# Fitting a minibinder to an anti-sigma-factor antagonist

The binder covers a mostly helical surface on a putative anti-sigma-factor antagonist from Alphaproteobacteria. Small and oily side chains line the middle of this patch, with polar and charged ones around its rim. The binder is a helical protein of 88 residues.

Target sequence: MSITLSVQSAGNVATVVVRGALTSDTQTAFKQQVEPVLSNPSVSKIKLDFSGLQSIEAASSGMLMFLSATAKSKNKSLGVSNANQQVLAVMHKANLGKVLEIA

Starting binder: MSEKEVEEVVKELMKEMGIENPKDKKWLFEMAKEYLRIAIKAGPPAEKIAESLFLIIAAGYVPSEEEQDKYYEKVMKKLKKKIKKLKQ

Predicted starting complex, target first:
């Protein structure tokens, strides 16, 4: 199982379209591809589009929490949209709704 | 601020949260250290850094909500003090 990201920018908003699965095997590649967006001074709002994300392992929620906390420390917002029911269930169990906008 | 100090703060926090050996959750250990390094330099208040560091670890190993509340009450006062020291 792999993961691919494509980044679409419109002004200060970057939309990161995610395809595949977020697992212990793919989470490093995912983090590495999101890091340039987090570091881009022109970006203030990051939207993770999970419409192509098939599944997420529970332990990968720590990486999403890390990204949320890191974005906040850089004065950026981070949100998730279009997550399927399995992904939503894992994210809610990990309390990601407390730190992320989930649409 | 040294890598040794960052490492000791994260290691102790993980241990107090029920992760006896950071090597059993090495990816989480490294990620928590990375967050702390960034956050200390970025300048959020120590209280916000402590809250985020706790949540990263909790989300990464997924204790029950009851266990999370118990760990939070156990660790947060000391963690805030340690992070305040690191920011000096």
């Amino acid at each position: 199982m792999s993961i691919t990201l494509s980044v679409q920018s419109a002004g200060n908003v970057a939309t990161v379209v995610v395809r595949g699965a977020l697992t212990s095997d793919t989470q490093t590649a995912f983090k590495q591809q999101v890091e340039p967006v987090l570091s881009n001074p022109s970006v203030s709002k990051i939207k993770l589009d999970f419409s192509g994300l098939q599944s997420i392992e529970a332990a990968s929620s720590g990486m999403l929490m890390f990204l949320s906390a890191t974005a906040k420390s850089k004065n950026k917002s981070l949100g998730v949209s279009n997550a399927n029911q399995q992904v939503l269930a894992v994210m809610h169990k990990a309390n990601l709704g407390k730190v992320l906008e989930i649409a | 601020m040294s890598e040794k100090e960052v490492e000791e703060v994260v290691k102790e926090l993980m241990k107090e949260m029920g992760i006896e050996n950071p090597k059993d959750k090495k990816w989480l250990f490294e990620m928590a250290k990375e967050y702390l390094r960034i956050a200390i330099k970025a300048g959020p208040p120590a209280e916000k850094i402590a809250e985020s560091l706790f949540l990263i670890i909790a989300a990464g190993y997924v204790p029950s909500e009851e266990e999370q509340d118990k760990y939070y009450e156990k660790v947060m006062k000391k963690l805030k003090k340690k992070i305040k020291k690191l920011k000096q």

All structures and binding outcomes here are computed predictions, not measurements. Each variant makes one swap in the working design, the best binder so far, and is compared with it.

## 1. Ala42→Tyr

Binder Ala42, in helix 2, only grazes target Ser73. Does Ala42→Tyr raise predicted binding?

It doesn't; it lowers it sharply. The tyrosine rests against target Lys74 instead. A large, rigid ring may be hard to accommodate at this edge of the interface.

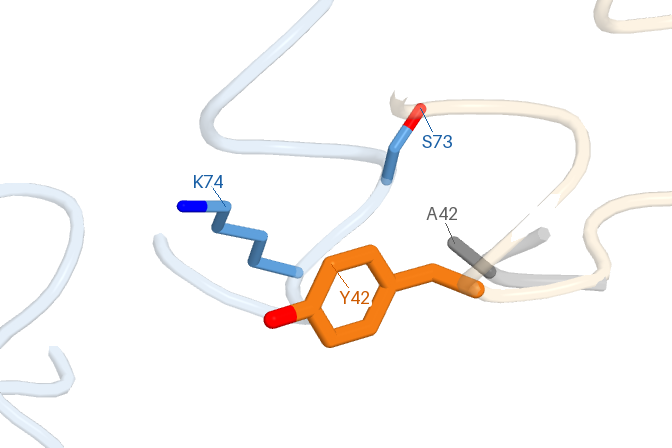
Ala42→Tyr near target Ser73 and Lys74, with the old side chain gray, the new one orange and target residues blue. Each close-up shows one of several predicted models, with close polar atoms joined by dashes; some don't hold up in repeat predictions, and the text doesn't count them.

## 2. Tyr35→Glu

Binder Tyr35, in helix 2, lies against target Phe66 and Ala69. Is the Tyr35→Glu variant predicted to bind more tightly than the working design?

No; predicted binding is far weaker, and the complex has no dependable arrangement. Losing the ring probably leaves this nonpolar patch uncovered, and a charge is a poor substitute.

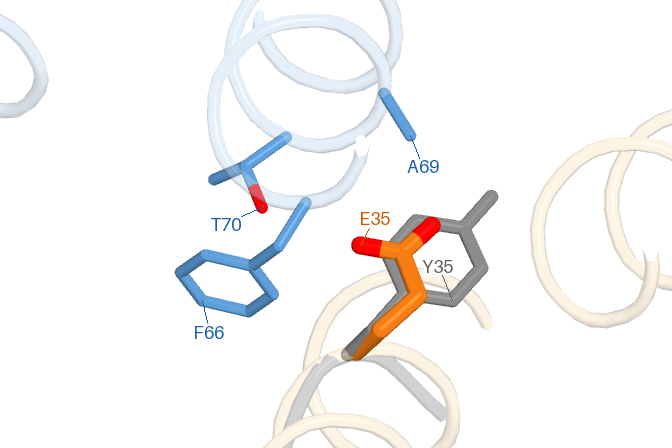
Tyr35→Glu overlaid on the earlier design's pose, with target Phe66, Ala69 and Thr70.

## 3. Glu34→Arg

Binder Glu34, in helix 2, forms a salt bridge with target Lys31 and leans on target Phe66, but also sits near the like-charged target Glu35. How does Glu34→Arg affect predicted binding strength?

It decreases greatly, and the binder's placement becomes uncertain. Arginine could in principle pair with target Glu35, but trading attraction to Lys31 for repulsion seems to matter more.

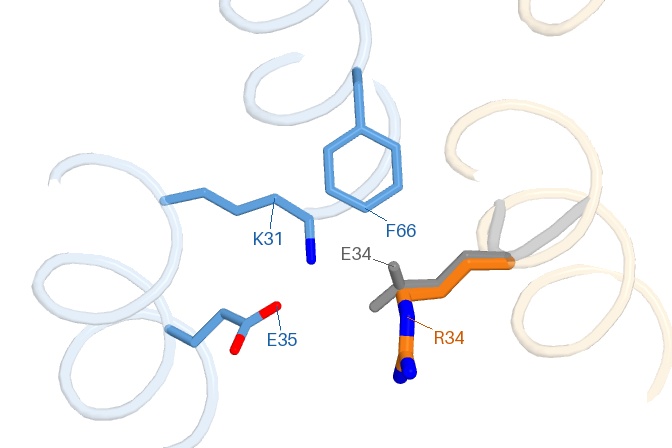
Glu34→Arg overlaid on the earlier design's pose, with target Lys31, Glu35 and Phe66.

## 4. Gly60→Gln

Binder Gly60, in helix 3, brushes target Ala59 and Gly62. Which is predicted to bind more strongly, Gly60→Gln or the working design?

The working design, by a wide margin. The glutamine touches target Ala59 and hydrogen-bonds to its backbone, so the new contacts alone don't explain the loss. Glycine may allow the helices to approach more closely than a long side chain permits.

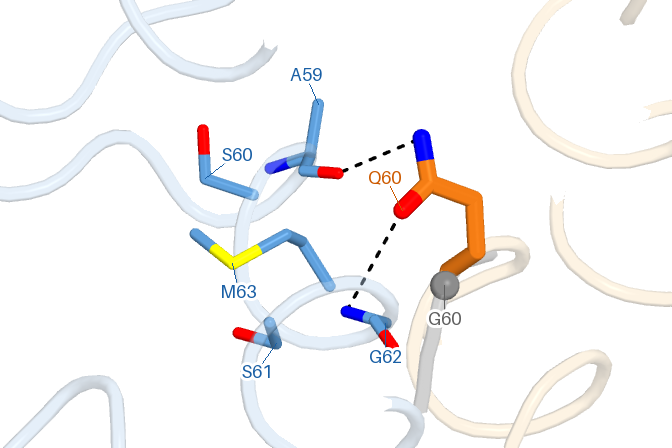
Gly60→Gln beside the target stretch from Ala59 to Met63.

## 5. Ala59→Thr

Binder Ala59, in helix 3, nestles against target Ser61 and Met65. Would Ala59→Thr be expected to bind more weakly or more strongly?

Much more weakly, most likely, with no convincing bound structure. Threonine branches right next to the backbone, which may crowd a space sized for a methyl group.

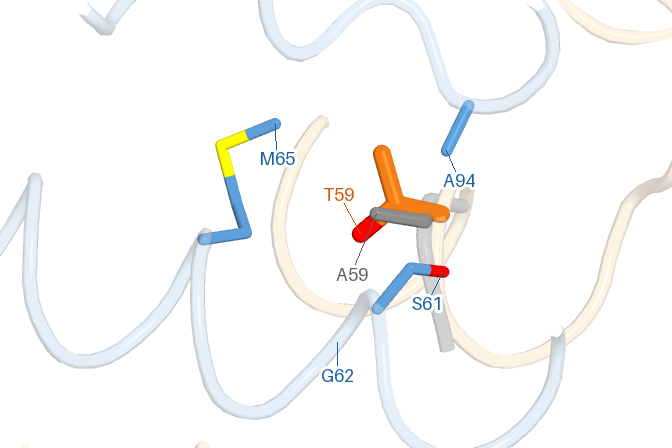
Ala59→Thr with target Ser61, Gly62, Met65 and Ala94.

## 6. Tyr35→Thr

Binder Tyr35 still covers target Phe66 and Ala69. Does Tyr35→Thr raise predicted binding?

It doesn't; it lowers it steeply, and the docking becomes unreliable. Threonine is uncharged, so glutamate's charge is unlikely to be the whole story here. Both replacements lack the ring's reach and broad face.

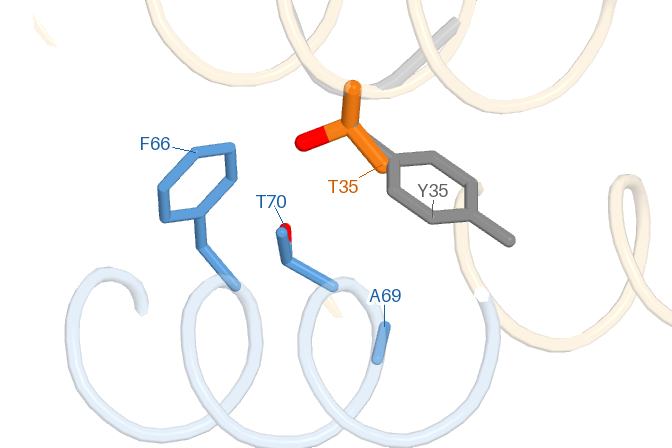
Tyr35→Thr overlaid on the earlier design's pose, with target Phe66, Ala69 and Thr70.

## 7. Ala59→Val

Binder Ala59 meets target Ser61 and Met65 with its lone methyl group. Is the Ala59→Val variant predicted to bind more tightly?

No; modelled binding is far weaker, and no trustworthy complex emerges. Valine has roughly threonine's shape without the hydroxyl, so their shared result points to bulk or branching more than polarity.

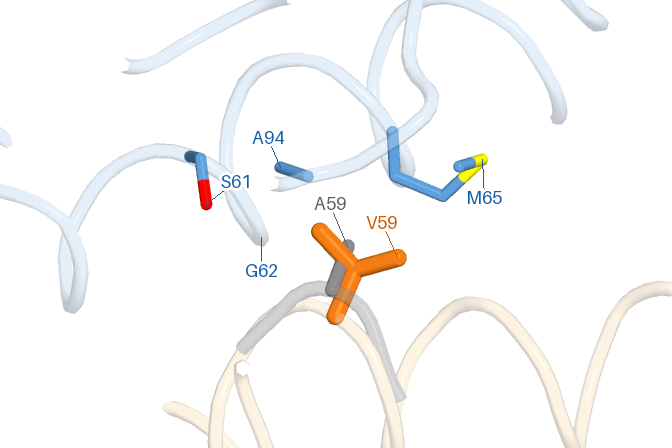
Ala59→Val with target Ser61, Gly62, Met65 and Ala94.

## 8. Gln68→Met

Binder Gln68, in helix 4, makes glancing contact with Asn95 in a target loop. What does Gln68→Met do to predicted binding strength?

It falls a long way, and the bound position is left in doubt. So faint a contact doesn't account for this, though a polar amide may suit the rim better than an oily chain.

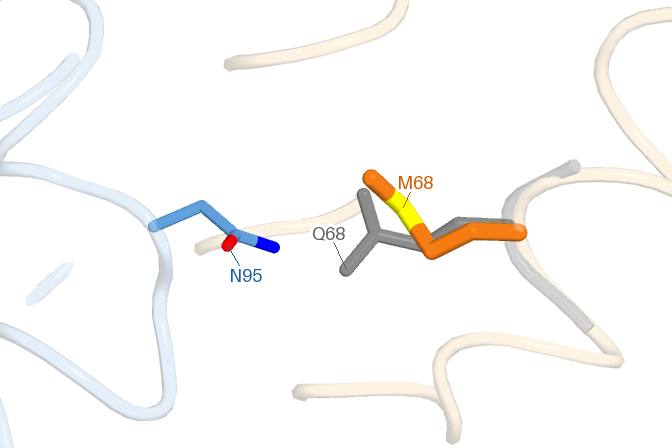
Gln68→Met near target Asn95.

## 9. Met31→Leu

Binder Met31, in helix 2, presses against target Gly62, Met63 and Phe66. Between Met31→Leu and the working design, which has the stronger predicted binding?

The variant appears much stronger and becomes the working design. Leucine keeps target Met63 and Phe66, gives up Gly62 and reaches Lys31. Nearby, binder Trp27 trades target Met63 for target Ala59. Leucine favors helices and is less flexible than methionine, so it may fill this hydrophobic site with less loss of freedom.

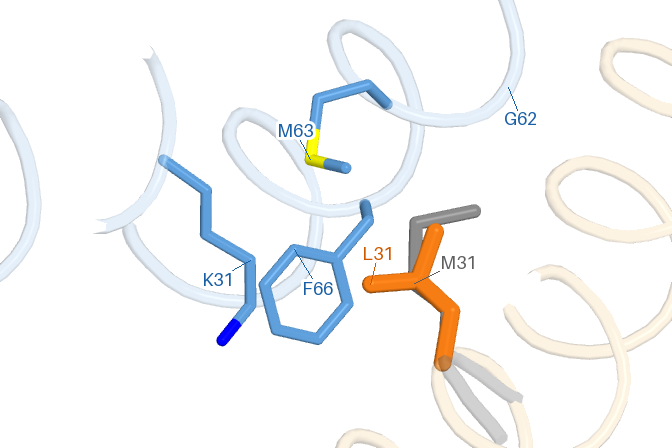
Met31→Leu among target Lys31, Gly62, Met63 and Phe66.

## 10. Pro44→Gln

Binder Pro44, in the loop after helix 2, touches target Ser73 in the starting design but has no lasting target contact in the working design. Would Pro44→Gln be expected to bind more weakly or more strongly?

More strongly, most likely, and the swap is carried forward alongside Leu31. The glutamine settles against target Ser73. Its longer polar side chain plausibly suits this exposed edge, and removing proline may also relax the loop.

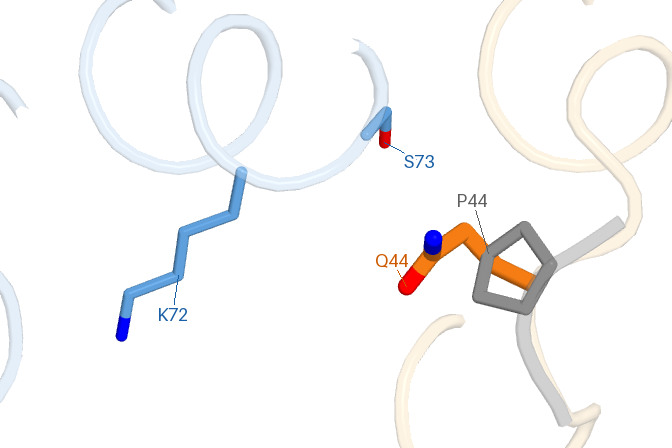
Pro44→Gln near target Lys72 and Ser73.

## 11. Tyr35→Leu

In the updated working design, binder Tyr35 keeps its contacts with target Phe66 and Ala69. Does Tyr35→Leu raise predicted binding?

It doesn't; it lowers it markedly, leaving the binding geometry unresolved. Hydrophobicity alone seems insufficient. Like glutamate and threonine, leucine cannot supply a long, flat aromatic surface.

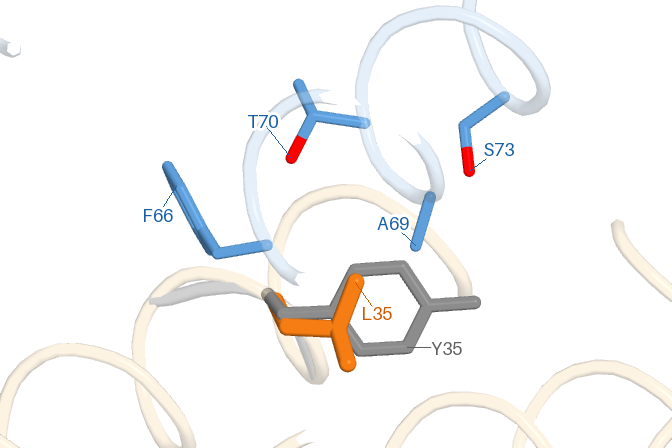
Tyr35→Leu overlaid on the earlier design's pose, with target Phe66, Ala69, Thr70 and Ser73.

## 12. Leu55→Asn

Binder Leu55, in helix 3, rests on target Met65. Is the Leu55→Asn variant predicted to bind more tightly?

No, predicted binding is essentially unchanged, and leucine stays. Asparagine also touches target Met65. The position may be exposed enough to accept a polar group of similar size.

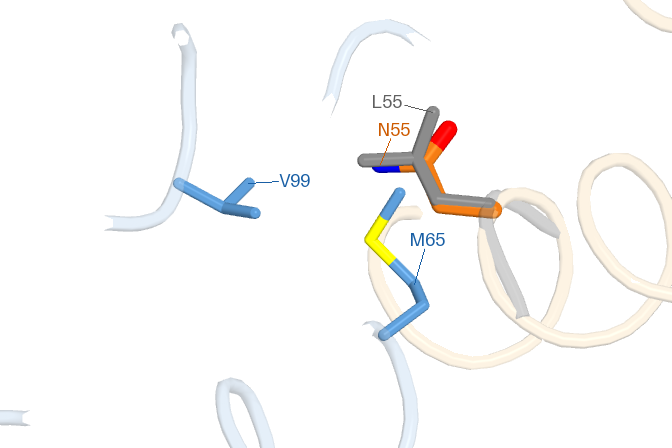
Leu55→Asn with target Met65 and Val99.

## 13. Glu12→Ser

Binder Glu12, in helix 1, has no persistent contact with the target. How does Glu12→Ser affect predicted binding strength?

It is about the same, so glutamate remains. Serine doesn't engage the target either, as one would expect for a position away from the interface.

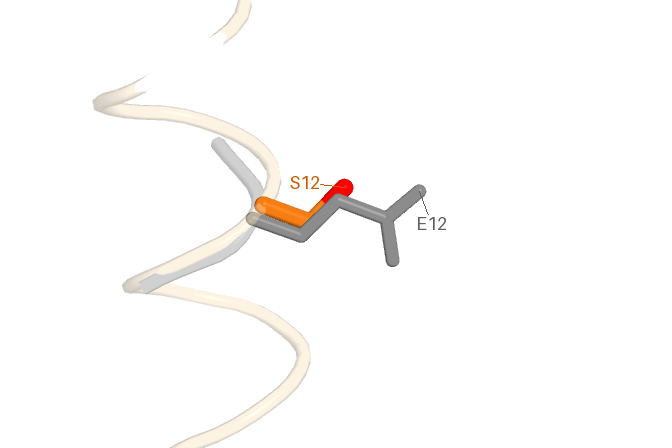
Glu12→Ser, with no target residue near enough to be drawn.

## 14. Ala50→Val

Binder Ala50, in helix 3, makes no consistent contact with the target. Which is predicted to bind more strongly, Ala50→Val or the working design?

The working design, by far; the variant cannot be placed reliably. Target contacts offer no explanation. Valine is less comfortable in a helix than alanine and might disturb the binder's own fold.

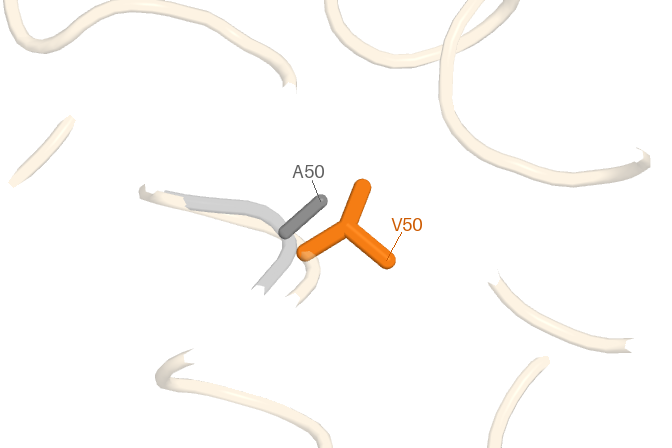
Ala50→Val overlaid on the earlier design's pose, with no target residue near enough to be drawn.

## 15. Ala42→Asn

Binder Ala42 now sits against target Ser73. Would Ala42→Asn be expected to bind more weakly or more strongly?

Probably neither; the two are roughly equal, and alanine stays. Asparagine keeps the contact and hydrogen-bonds to both the side chain and backbone of Ser73, while binder Tyr35 picks up target Thr70. Exposed hydrogen bonds often just replace bonds to water, which could explain the tie. Asparagine's modest size may spare it the penalty seen with tyrosine.

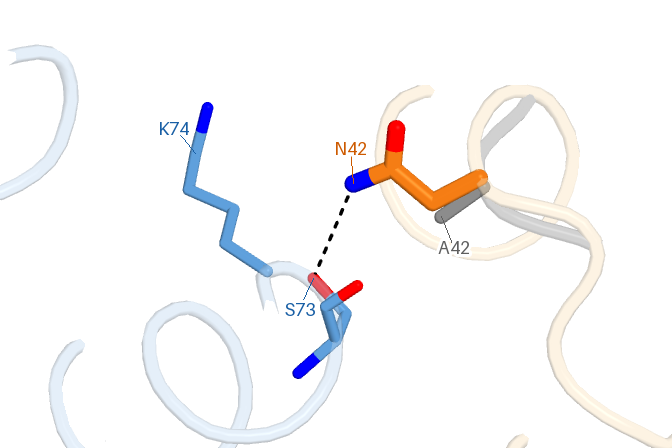
Ala42→Asn near target Ser73 and Lys74.

## 16. Tyr35→Gly

The ring of binder Tyr35 spans target Phe66 and Ala69. Does Tyr35→Gly raise predicted binding?

It doesn't; it lowers it heavily, with no credible docked structure. Glycine removes the side chain entirely and may loosen the helix too. Every replacement tried here loses the ring and fares badly, suggesting that the ring anchors the interface.

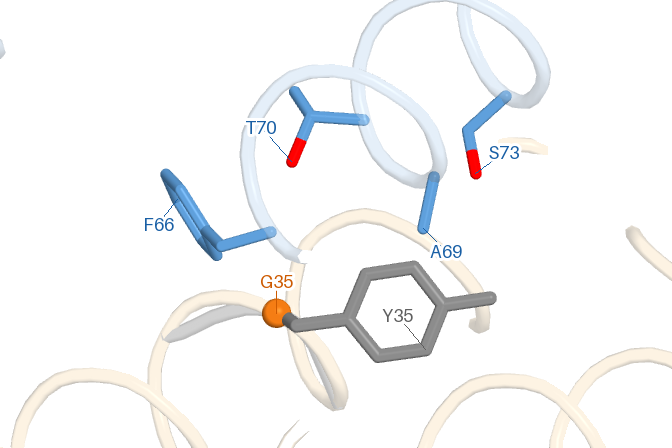
Tyr35→Gly overlaid on the earlier design's pose, with target Phe66, Ala69, Thr70 and Ser73.

## 17. Leu31→Phe

Binder Leu31 fits against target Lys31, Met63 and Phe66. Is the Leu31→Phe variant predicted to bind more tightly?

No; predicted binding is far weaker. Phenylalanine keeps those partners and adds target Gln27 and Gly62, while binder Val62 reaches target Lys93. However, binder Trp27 loses target Gln27 and Ala59, and binder Ala42 loses target Ser73. The ring probably overfills a site that suits compact leucine, shifting the binder at its neighbors' expense.

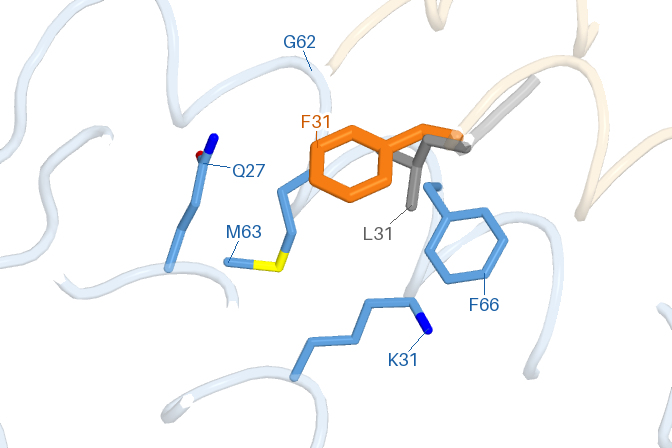
Leu31→Phe among target Gln27, Lys31, Gly62, Met63 and Phe66.

## 18. Trp27→Leu

Binder Trp27, in helix 2, lies across target Gln27 and Ala59. What does Trp27→Leu do to predicted binding strength?

It decreases. Leucine holds on to target Gln27 but not target Ala59, which also loses its contact with binder Val62. The smaller side chain likely covers too little of this end of the patch.

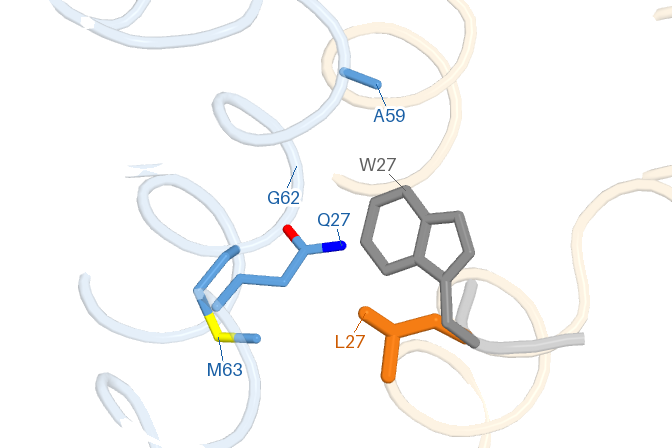
Trp27→Leu with target Gln27, Ala59, Gly62 and Met63.

## What this target wants from a binder

The best design carries Met31→Leu + Pro44→Gln. Its interface is modelled with confidence, and its predicted binding is far stronger than that of the starting binder.

Final binder: MSEKEVEEVVKELMKEMGIENPKDKKWLFELAKEYLRIAIKAGQPAEKIAESLFLIIAAGYVPSEEEQDKYYEKVMKKLKKKIKKLKQ

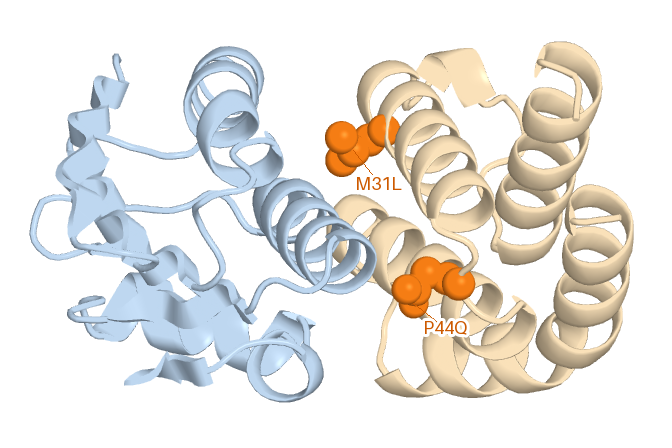
The whole final complex, with the target pale blue, the binder pale orange and the side chains that differ from the start as orange spheres.

The predictions favor a close hydrophobic fit around target Met63, Met65 and Phe66. On binder helix 2, that means a large aromatic at 27, compact leucine at 31 and tyrosine at 35, with Glu34 paired to target Lys31. Binder Ile38 meets target Thr70, Ile56 meets target Met65 and Phe66, and Val62 meets target Ala58 and Ala59, though none of these binder positions is varied.

On binder helix 3, the predictions favor staying small, with alanine at 59, glycine at 60 and alanine at 50, away from the target. At the rim they prefer glutamine at binder positions 44 and 68, and accept asparagine at 42 or 55 without gain.

They argue against shrinking binder Trp27 or Tyr35, reversing the charge at 34, placing rings at 31 or 42, and adding bulk at 50, 59 or 60. Extra contacts or hydrogen bonds are no guarantee of stronger predicted binding, and the favored side chains seem to be those that fit while leaving their neighbors well seated.